# Interface mutations in a minibinder against a Chryseobacterium DUF2642 protein

Target, a DUF2642 domain-containing protein from Chryseobacterium: MREFINRVVSITLRNKTYFQGVLINLSDDWCYLKYIPVDYIVDGFVLINRRYIANIEMTDDDIFTENILKLKGIISEKNVKLDINNNVNLLLDLRSKIEIIKIELKDHHKAYIGKINIIREHSVKIHLFSPNATWLELETFLYKEIRAIYFDDDYINSLKLILPSII

Starting minibinder, 81 residues: MIDLVIVDEETGVRIELEKKEDYAEVTIRRGDEKIISRPDKEEAEEDENDMVAILAHDLGLSEEQLKGIDLEKVVRVIKER

Modelled complex:
């Protein structure tokens, strides 16, 4: 799979959910992508938990998309550097470099948005952000329950514009 | 509809299990800490090992304290329809 670094790939999860992106890096635990949510648009970054990945491949559609992105000049753009070799190191990098993340859990498409608070060996405590633009309670998430972590996309960046207080 | 409750008075650990259609919702509480695991039946055995690691590493229980908590019962209830 490391031969796909810096290439556009397709990722299928065990529940048939699909991701497309430029593969930045791969570890035992995480797949780090420059995210392509719709054709030819790069929108932020996603870390996909390898626990839930069924397949990583490069399709003819991926090759076509990659050629378009090269013509747009966005394949060579800088990525946020993250140590994805273990969960604690990843969360430490995210906390130090990223203000707000979005977490998707393995089931029912539940998503949580917030700021990383406490990082533990098997879990992370997040200060949740309400869709009504208020800070909520702290909630603890097991790394194994996290399907994906998103950051620096248009949705998150739009919400950051209306936050009454971000540290 | 809590299907199982385990309370360990010595450590203050409380484990609650509620069965859902496709998985079990296992909530582990100690003091202000709440951690939720959502294993399906095939994950039940792995979830026991994960609960041991969580209780020891994230919640700070000793090996002796862990022996007092019937995690095997949690696994059995997860595997029951």
């Amino acid at each position: 799979m490391r031969e796909f670094i810096n290439r556009v790939v397709s990722i299928t999860l065990r529940n048939k959910t699909y991701f497309q992106g430029v593969l930045i890096n791969l570890s035992d635990d995480w797949c780090y992508l420059k995210y392509i949510p719709v054709d030819y648009i790069v929108d932020g970054f996603v870390l996909i938990n390898r626990r839930y990945i069924a397949n990583i491949e490069m399709t003819d559609d991926d090759i076509f998309t990659e050629n378009i992105l090269k013509l747009k000049g966005i394949i060579s753009e800088k990525n946020v550097k993250l140590d994805i070799n273990n969960n604690v190191n990843l969360l430490l990098d995210l906390r130090s470099k990223i203000e707000i993340i979005k977490i998707e859990l393995k089931d029912h498409h539940k998503a949580y948005i917030g700021k990383i608070n406490i990082i533990r060996e098997h879990s992370v405590k997040i200060h949740l952000f309400s869709p009504n633009a208020t800070w909520l309670e702290l909630e603890t998430f097991l790394y194994k329950e996290i399907r994906a972590i998103y950051f620096d996309d248009d949705y998150i960046n739009s919400l950051k514009l209306i936050l009454p207080s971000i540290i | 509809m809590i299907d199982l409750v385990i309370v360990d008075e010595e450590t203050g650990v409380r484990i609650e299990l509620e069965k859902k259609e496709d998985y079990a919702e296992v909530t582990i509480r100690r003091g202000d800490e709440k951690i939720i695991s959502r294993p399906d039946k095939e994950e039940a055995e792995e979830d026991e090992n994960d609960m041991v690691a969580i209780l020891a590493h994230d919640l700070g229980l000793s090996e002796e304290q862990l022996k007092g908590i019937d995690l095997e019962k949690v696994v059995r209830v997860i595997k029951e329809r």

The target site was rich in basic residues: Arg51, Lys106, Arg120, Lys125 and Lys144. Around them lay the acids Asp107, Glu121 and Glu145, along with His122, Ser123, Thr140 and Leu142. The binder met this surface with its fourth strand, the following loop and its first helix.

All structures and binding outcomes described here were computed, and none was measured. Each variant was made from, and compared with, the best design so far, called the reference. Mutations always refer to the binder.

## The acidic face of the first helix

Against the starting reference, the variant combining p.Pro39Val and p.Asp47Gln lost heavily on predicted affinity. Binder Asp47 had formed a salt bridge with target Lys144, while loop residue Pro39 had only grazed target Lys106. The variant could not be placed reliably on the target. Loss of the charge pair was a plausible cause, although replacing the proline could also have loosened the loop.

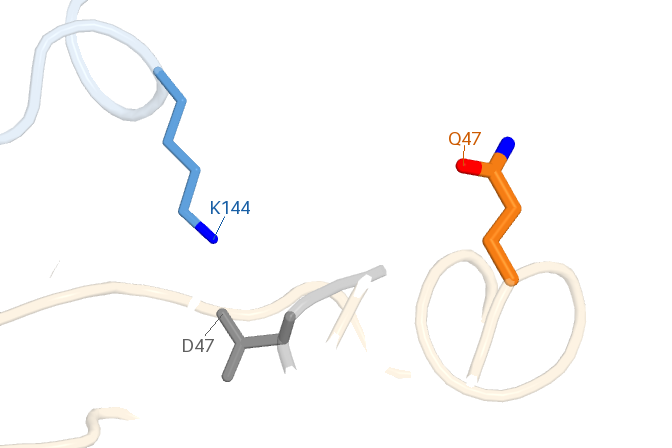
The p.Asp47Gln mutation beside target Lys144, overlaid on the reference pose, with the old side chain gray, the new one orange and target residues blue. Throughout, dashed lines are the polar contacts of just the one model drawn; the description keeps to bonds found in a majority of the models.

For the binder carrying p.Asp50Ser, predicted association was disfavored relative to the reference. Binder Asp50 had both rested against target Lys144 and formed a salt bridge with it. Serine preserved the packing but could not pair charges, which suggested that the negative charge itself was useful here.

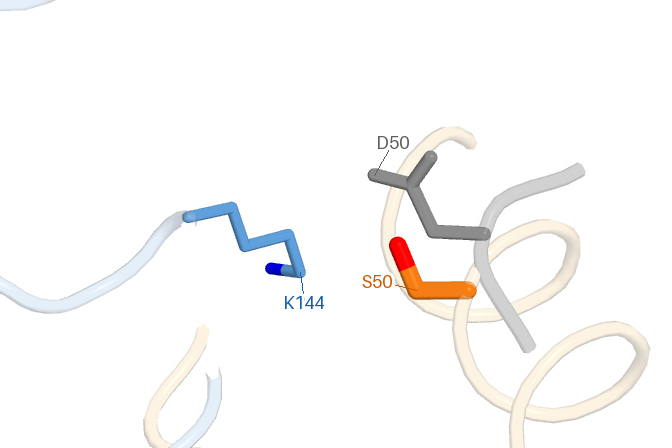
The p.Asp50Ser mutation beside target Lys144.

The next variant combined p.Glu43Gln and p.Glu46Lys, and its modelled binding was far weaker than that of the reference. Both helix glutamates had formed salt bridges with target Arg51, and Glu43 had also paired with target Lys106. No dependable complex emerged. Neutralizing one acid and reversing the other probably left the helix ill suited to this basic patch, though their effects could not be separated.

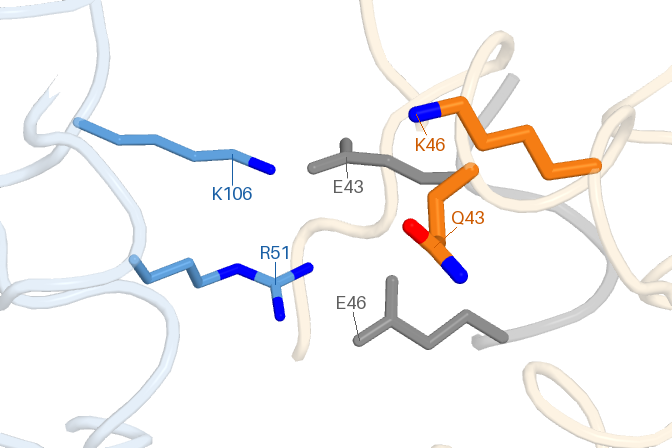
The p.Glu43Gln and p.Glu46Lys mutations, overlaid on the reference pose, with target Arg51 and Lys106.

## The loops and the helix

Against the reference, the variant with p.Arg38Lys and p.Asp58Asn lost by a wide margin on computed affinity. Binder Arg38 had made backbone hydrogen bonds to target Lys106 and Glu145, and had also packed and paired charges with Glu145. Binder Asp58 had hydrogen-bonded to the target backbone at Glu121, His122 and Ser123, and to the Ser123 side chain. Although both substitutions were conservative, the binding mode became uncertain. Asparagine trades an acceptor oxygen for a donor group, which may have upset that network, but the lysine could also have contributed.

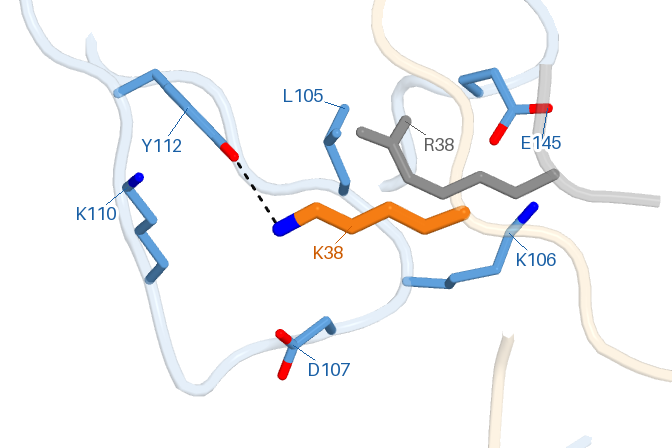
The p.Arg38Lys mutation with target residues including Lys106, Asp107 and Glu145.

For the binder carrying p.Tyr23Leu and p.Ala53His, association was predicted to be strongly disfavored relative to the reference. Binder Tyr23, in a loop, had brushed target Asp107 and His108, whereas Ala53 in the helix had sat against target His122. The variant had no well-defined placement. A histidine ring may have been too large for the space that a methyl group had filled, although this mutation was not tested alone.

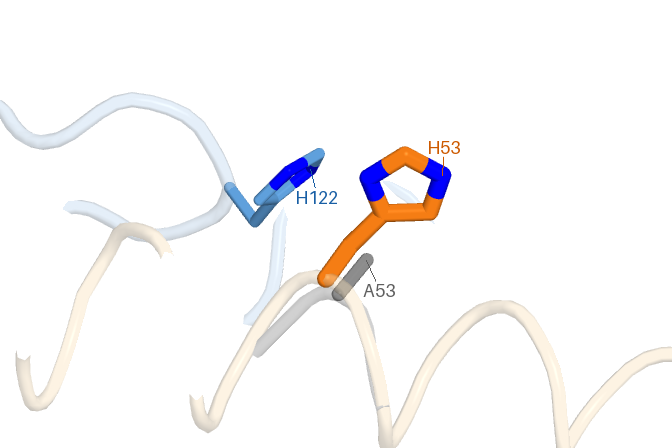
The p.Ala53His mutation beside target His122.

The single mutation p.Asp47Val was assessed next, and predicted binding was far weaker than that of the reference. Valine could not replace the salt bridge to target Lys144, and no reliable complex was obtained. This isolated binder position 47 as sensitive, probably through the lost charge and perhaps also through the poor fit of a beta-branched residue in a helix.

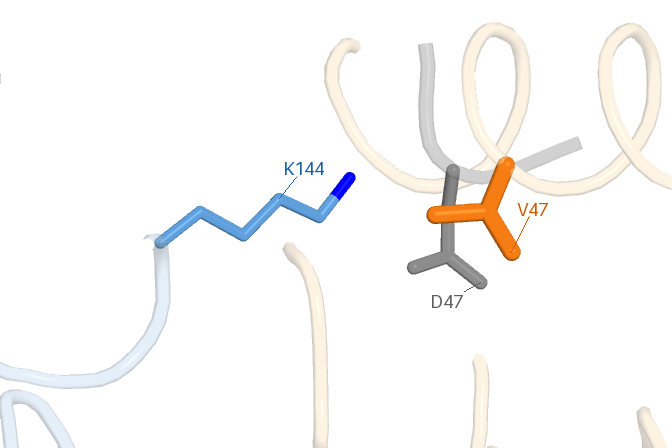
The p.Asp47Val mutation beside target Lys144.

## The fourth strand and neighboring contacts

Against the reference, the variant with p.Glu33Leu and p.Lys34Arg lost substantially on predicted affinity. On the binder strand, Glu33 had formed salt bridges with target Arg120 and Lys125, while Lys34 had made only marginal contact with target Thr140. The new contacts could not be established. Putting a hydrocarbon beside these basic residues seemed the likelier problem, since the mutation at position 34 preserved its charge.

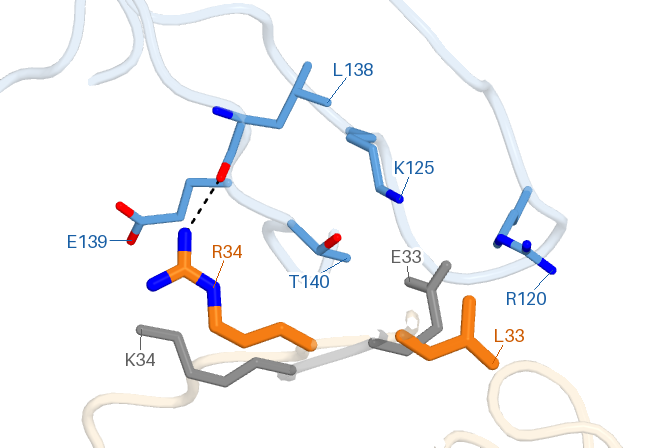
The p.Glu33Leu and p.Lys34Arg mutations with target residues including Arg120, Lys125 and Thr140.

For the binder carrying p.Asp47Pro and p.Ala53Val, computed association was greatly disfavored relative to the reference. The acid that had paired with target Lys144 was again removed, and the side chain facing target His122 grew bulkier. No trustworthy arrangement was found. Proline lacks a backbone amide hydrogen and might also have distorted the helix, so several explanations remained open.

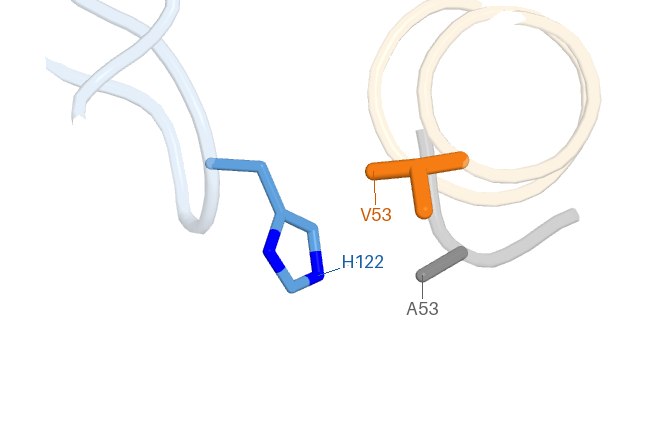
The p.Ala53Val mutation beside target His122.

The following variant combined p.Glu33Asp and p.Arg38Asn, and its predicted binding was much weaker than that of the reference. The first mutation shortened the acid facing target Arg120 and Lys125, and the second removed the charge that had paired with target Glu145. With no settled position for the variant, its contacts could not show which change mattered. The starting design remained the reference.

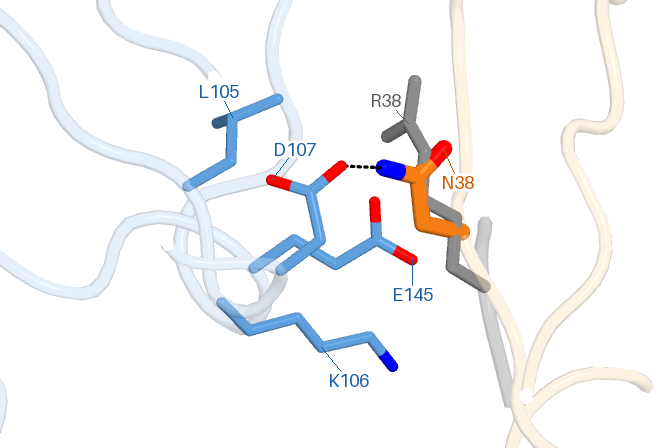
The p.Arg38Asn mutation with target Leu105, Lys106, Asp107 and Glu145.

Against the reference, the p.Arg38Thr variant won on predicted affinity. Binder Thr38 gave up the arginine's packing and salt bridge with target Glu145, but kept the backbone hydrogen bonds to target Lys106 and Glu145 and added side-chain hydrogen bonds to both. A short, neutral hydroxyl side chain, able to donate and accept, apparently suited this spot of mixed charge better than a long cation did. This variant became the reference.

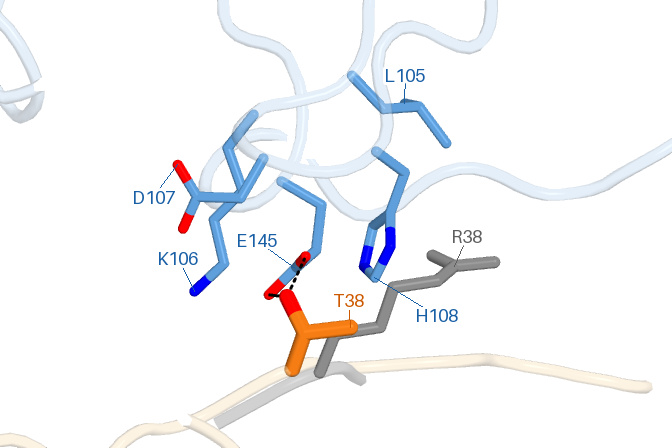
The p.Arg38Thr mutation with target residues including Lys106, Asp107 and Glu145.

For the binder carrying p.Glu33Asp and p.Glu48Lys, predicted association was favored over the new reference. Binder Asp33 retained the salt bridges to target Arg120 and Lys125 and gained a hydrogen bond to target Thr140. Elsewhere, binder Ile54 came into contact with target His122. Helix position 48 had no persistent target contact before or after, so Asp33 offered the more direct explanation, but an indirect effect of Lys48 was not excluded. The result also suggested that the earlier loss with Asp33 had arisen from Asn38 or from that pairing. Both mutations were carried forward.

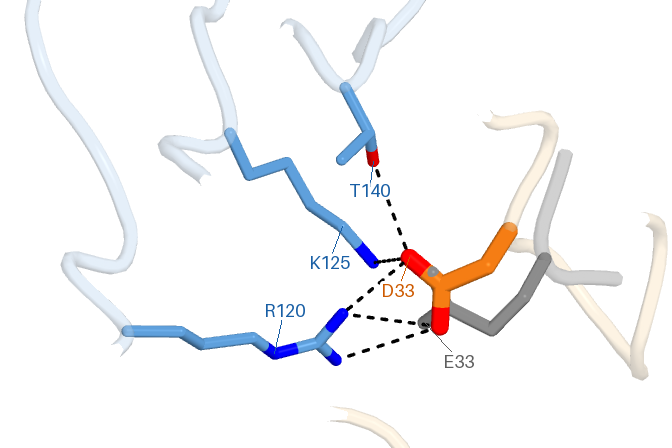
The p.Glu33Asp mutation with target Arg120, Lys125 and Thr140.

## The target loop around His122

Against the updated reference, the variant with p.Ile54Val and p.Asp58Tyr lost heavily on modelled affinity. Binder Ile54 had nestled against target His122 and Leu142, and Asp58 had hydrogen-bonded to the target backbone from Glu121 to Ser123. The variant lacked a credible bound arrangement. Valine probably filled less space, while the large tyrosine ring was unlikely to reproduce the bonds of a compact carboxylate.

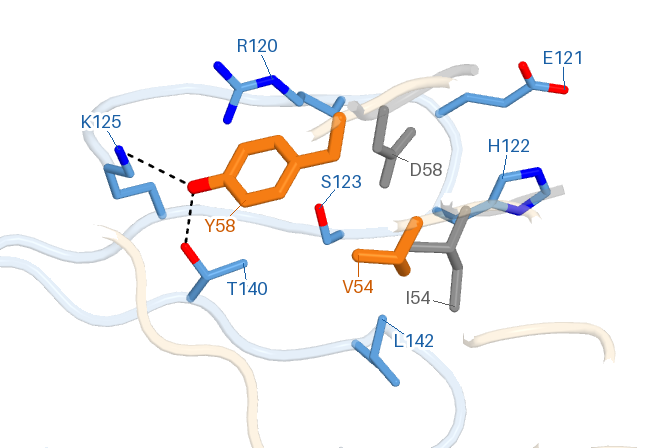
The p.Asp58Tyr and p.Ile54Val mutations with target residues including Glu121, His122, Ser123 and Leu142.

For the binder carrying p.Thr38Leu and p.Asp58Glu, association was expected to be strongly disfavored relative to the reference. Leucine removed the hydroxyl that had bonded to target Lys106 and Glu145. Glutamate kept the charge at binder position 58, but its extra methylene may have misaligned the carboxylate with the target loop. The complex was too uncertain to distinguish these possibilities.

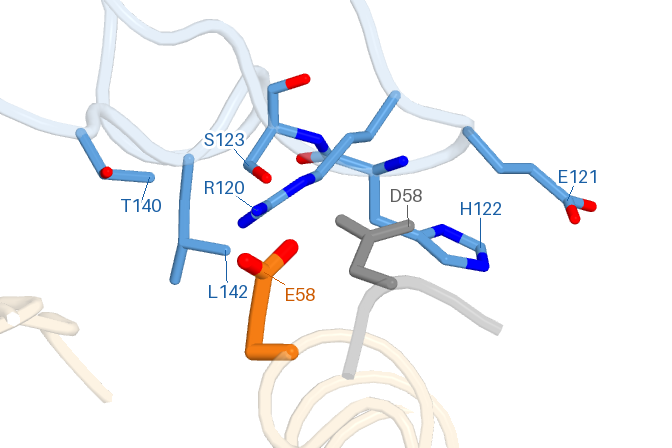
The p.Asp58Glu mutation, overlaid on the reference pose, with target residues including Arg120, Glu121, His122 and Ser123.

## Polar contacts across the site

The next variant combined p.Tyr23Arg and p.Arg30Phe, and its predicted binding was stronger than that of the reference. Binder Tyr23 had no lasting target contact in that reference, whereas Arg23 formed a salt bridge with target Asp107. The arginine also lay near the like charge of target Lys106, and binder Glu43 lost its salt bridge to that lysine. Binder position 30, on the third strand, had no consistent target contact with either side chain. The new charge pair may have outweighed these costs, although a contribution from Phe30 could not be ruled out. Both mutations entered the reference.

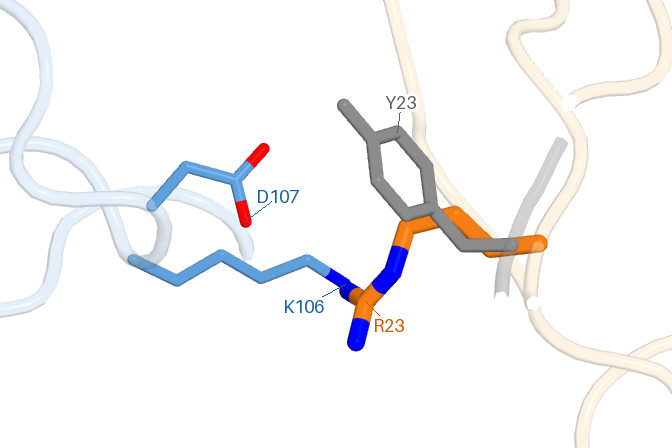
The p.Tyr23Arg mutation with target Lys106 and Asp107.

Against this reference, the p.Glu46Thr variant lost on predicted affinity. Binder Glu46 had formed a salt bridge with target Arg51, while Thr46 maintained no regular contact with the target. Threonine presumably lacked the charge and reach to engage the arginine from the helix.

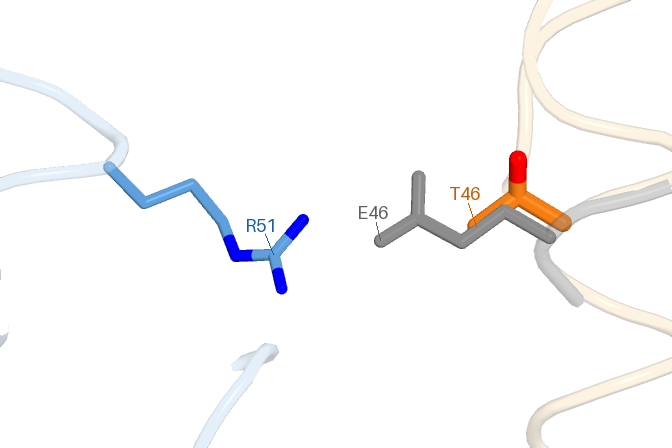
The p.Glu46Thr mutation beside target Arg51.

For the binder carrying p.Asp33Asn and p.Asp58Ser, computed association was sharply disfavored relative to the reference. The mutations neutralized both the acid that had paired with target Arg120 and Lys125 and the acid that had held the target's His122 loop. No reliable binding mode was found. Polarity without charge appeared insufficient at one or both positions, and the reference was retained.

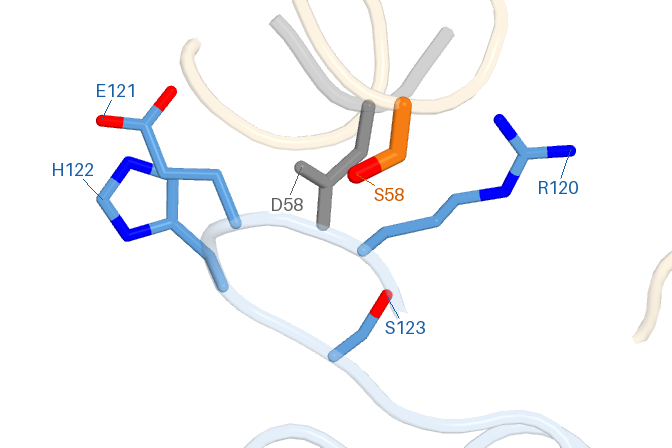
The p.Asp58Ser mutation with target Arg120, Glu121, His122 and Ser123.

## The whole interface

The best design carried p.Tyr23Arg, p.Arg30Phe, p.Glu33Asp, p.Arg38Thr and p.Glu48Lys. It was predicted to bind far better than the starting design, and its interface was modelled with confidence.

Final sequence: MIDLVIVDEETGVRIELEKKEDRAEVTIRFGDDKIISTPDKEEAEEDKNDMVAILAHDLGLSEEQLKGIDLEKVVRVIKER

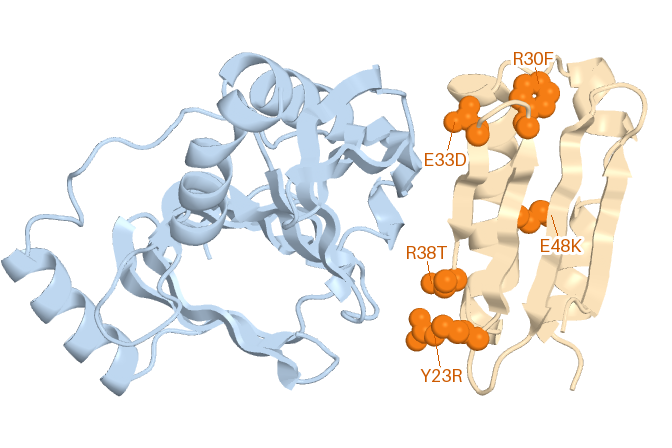
The final complex, with the target pale blue, the binder pale orange and the side chains that differ from the start shown as orange spheres.

The predictions favored a binder that met the target's basic residues with acids: Glu43 and Glu46 toward target Arg51, Asp47 and Asp50 toward target Lys144, and Asp33 toward target Arg120 and Lys125. Single mutations supported this at positions 46, 47 and 50, with the largest loss at 47. Binder Asp58 held the backbone around target His122, and every variant that replaced it fared far worse, though each carried a second mutation. Close packing came from binder Ile35 against target Thr140 and Leu142, and from binder Ala53, Ile54 and His57 around target His122.

Near target Lys106, the predictions favored a small hydrogen-bonding threonine at binder position 38 and, less certainly, an arginine at 23 reaching target Asp107. They argued against neutralizing or reversing the interface acids and, on the evidence of paired mutations only, against added bulk at 53, proline at 47 or a longer side chain at 58.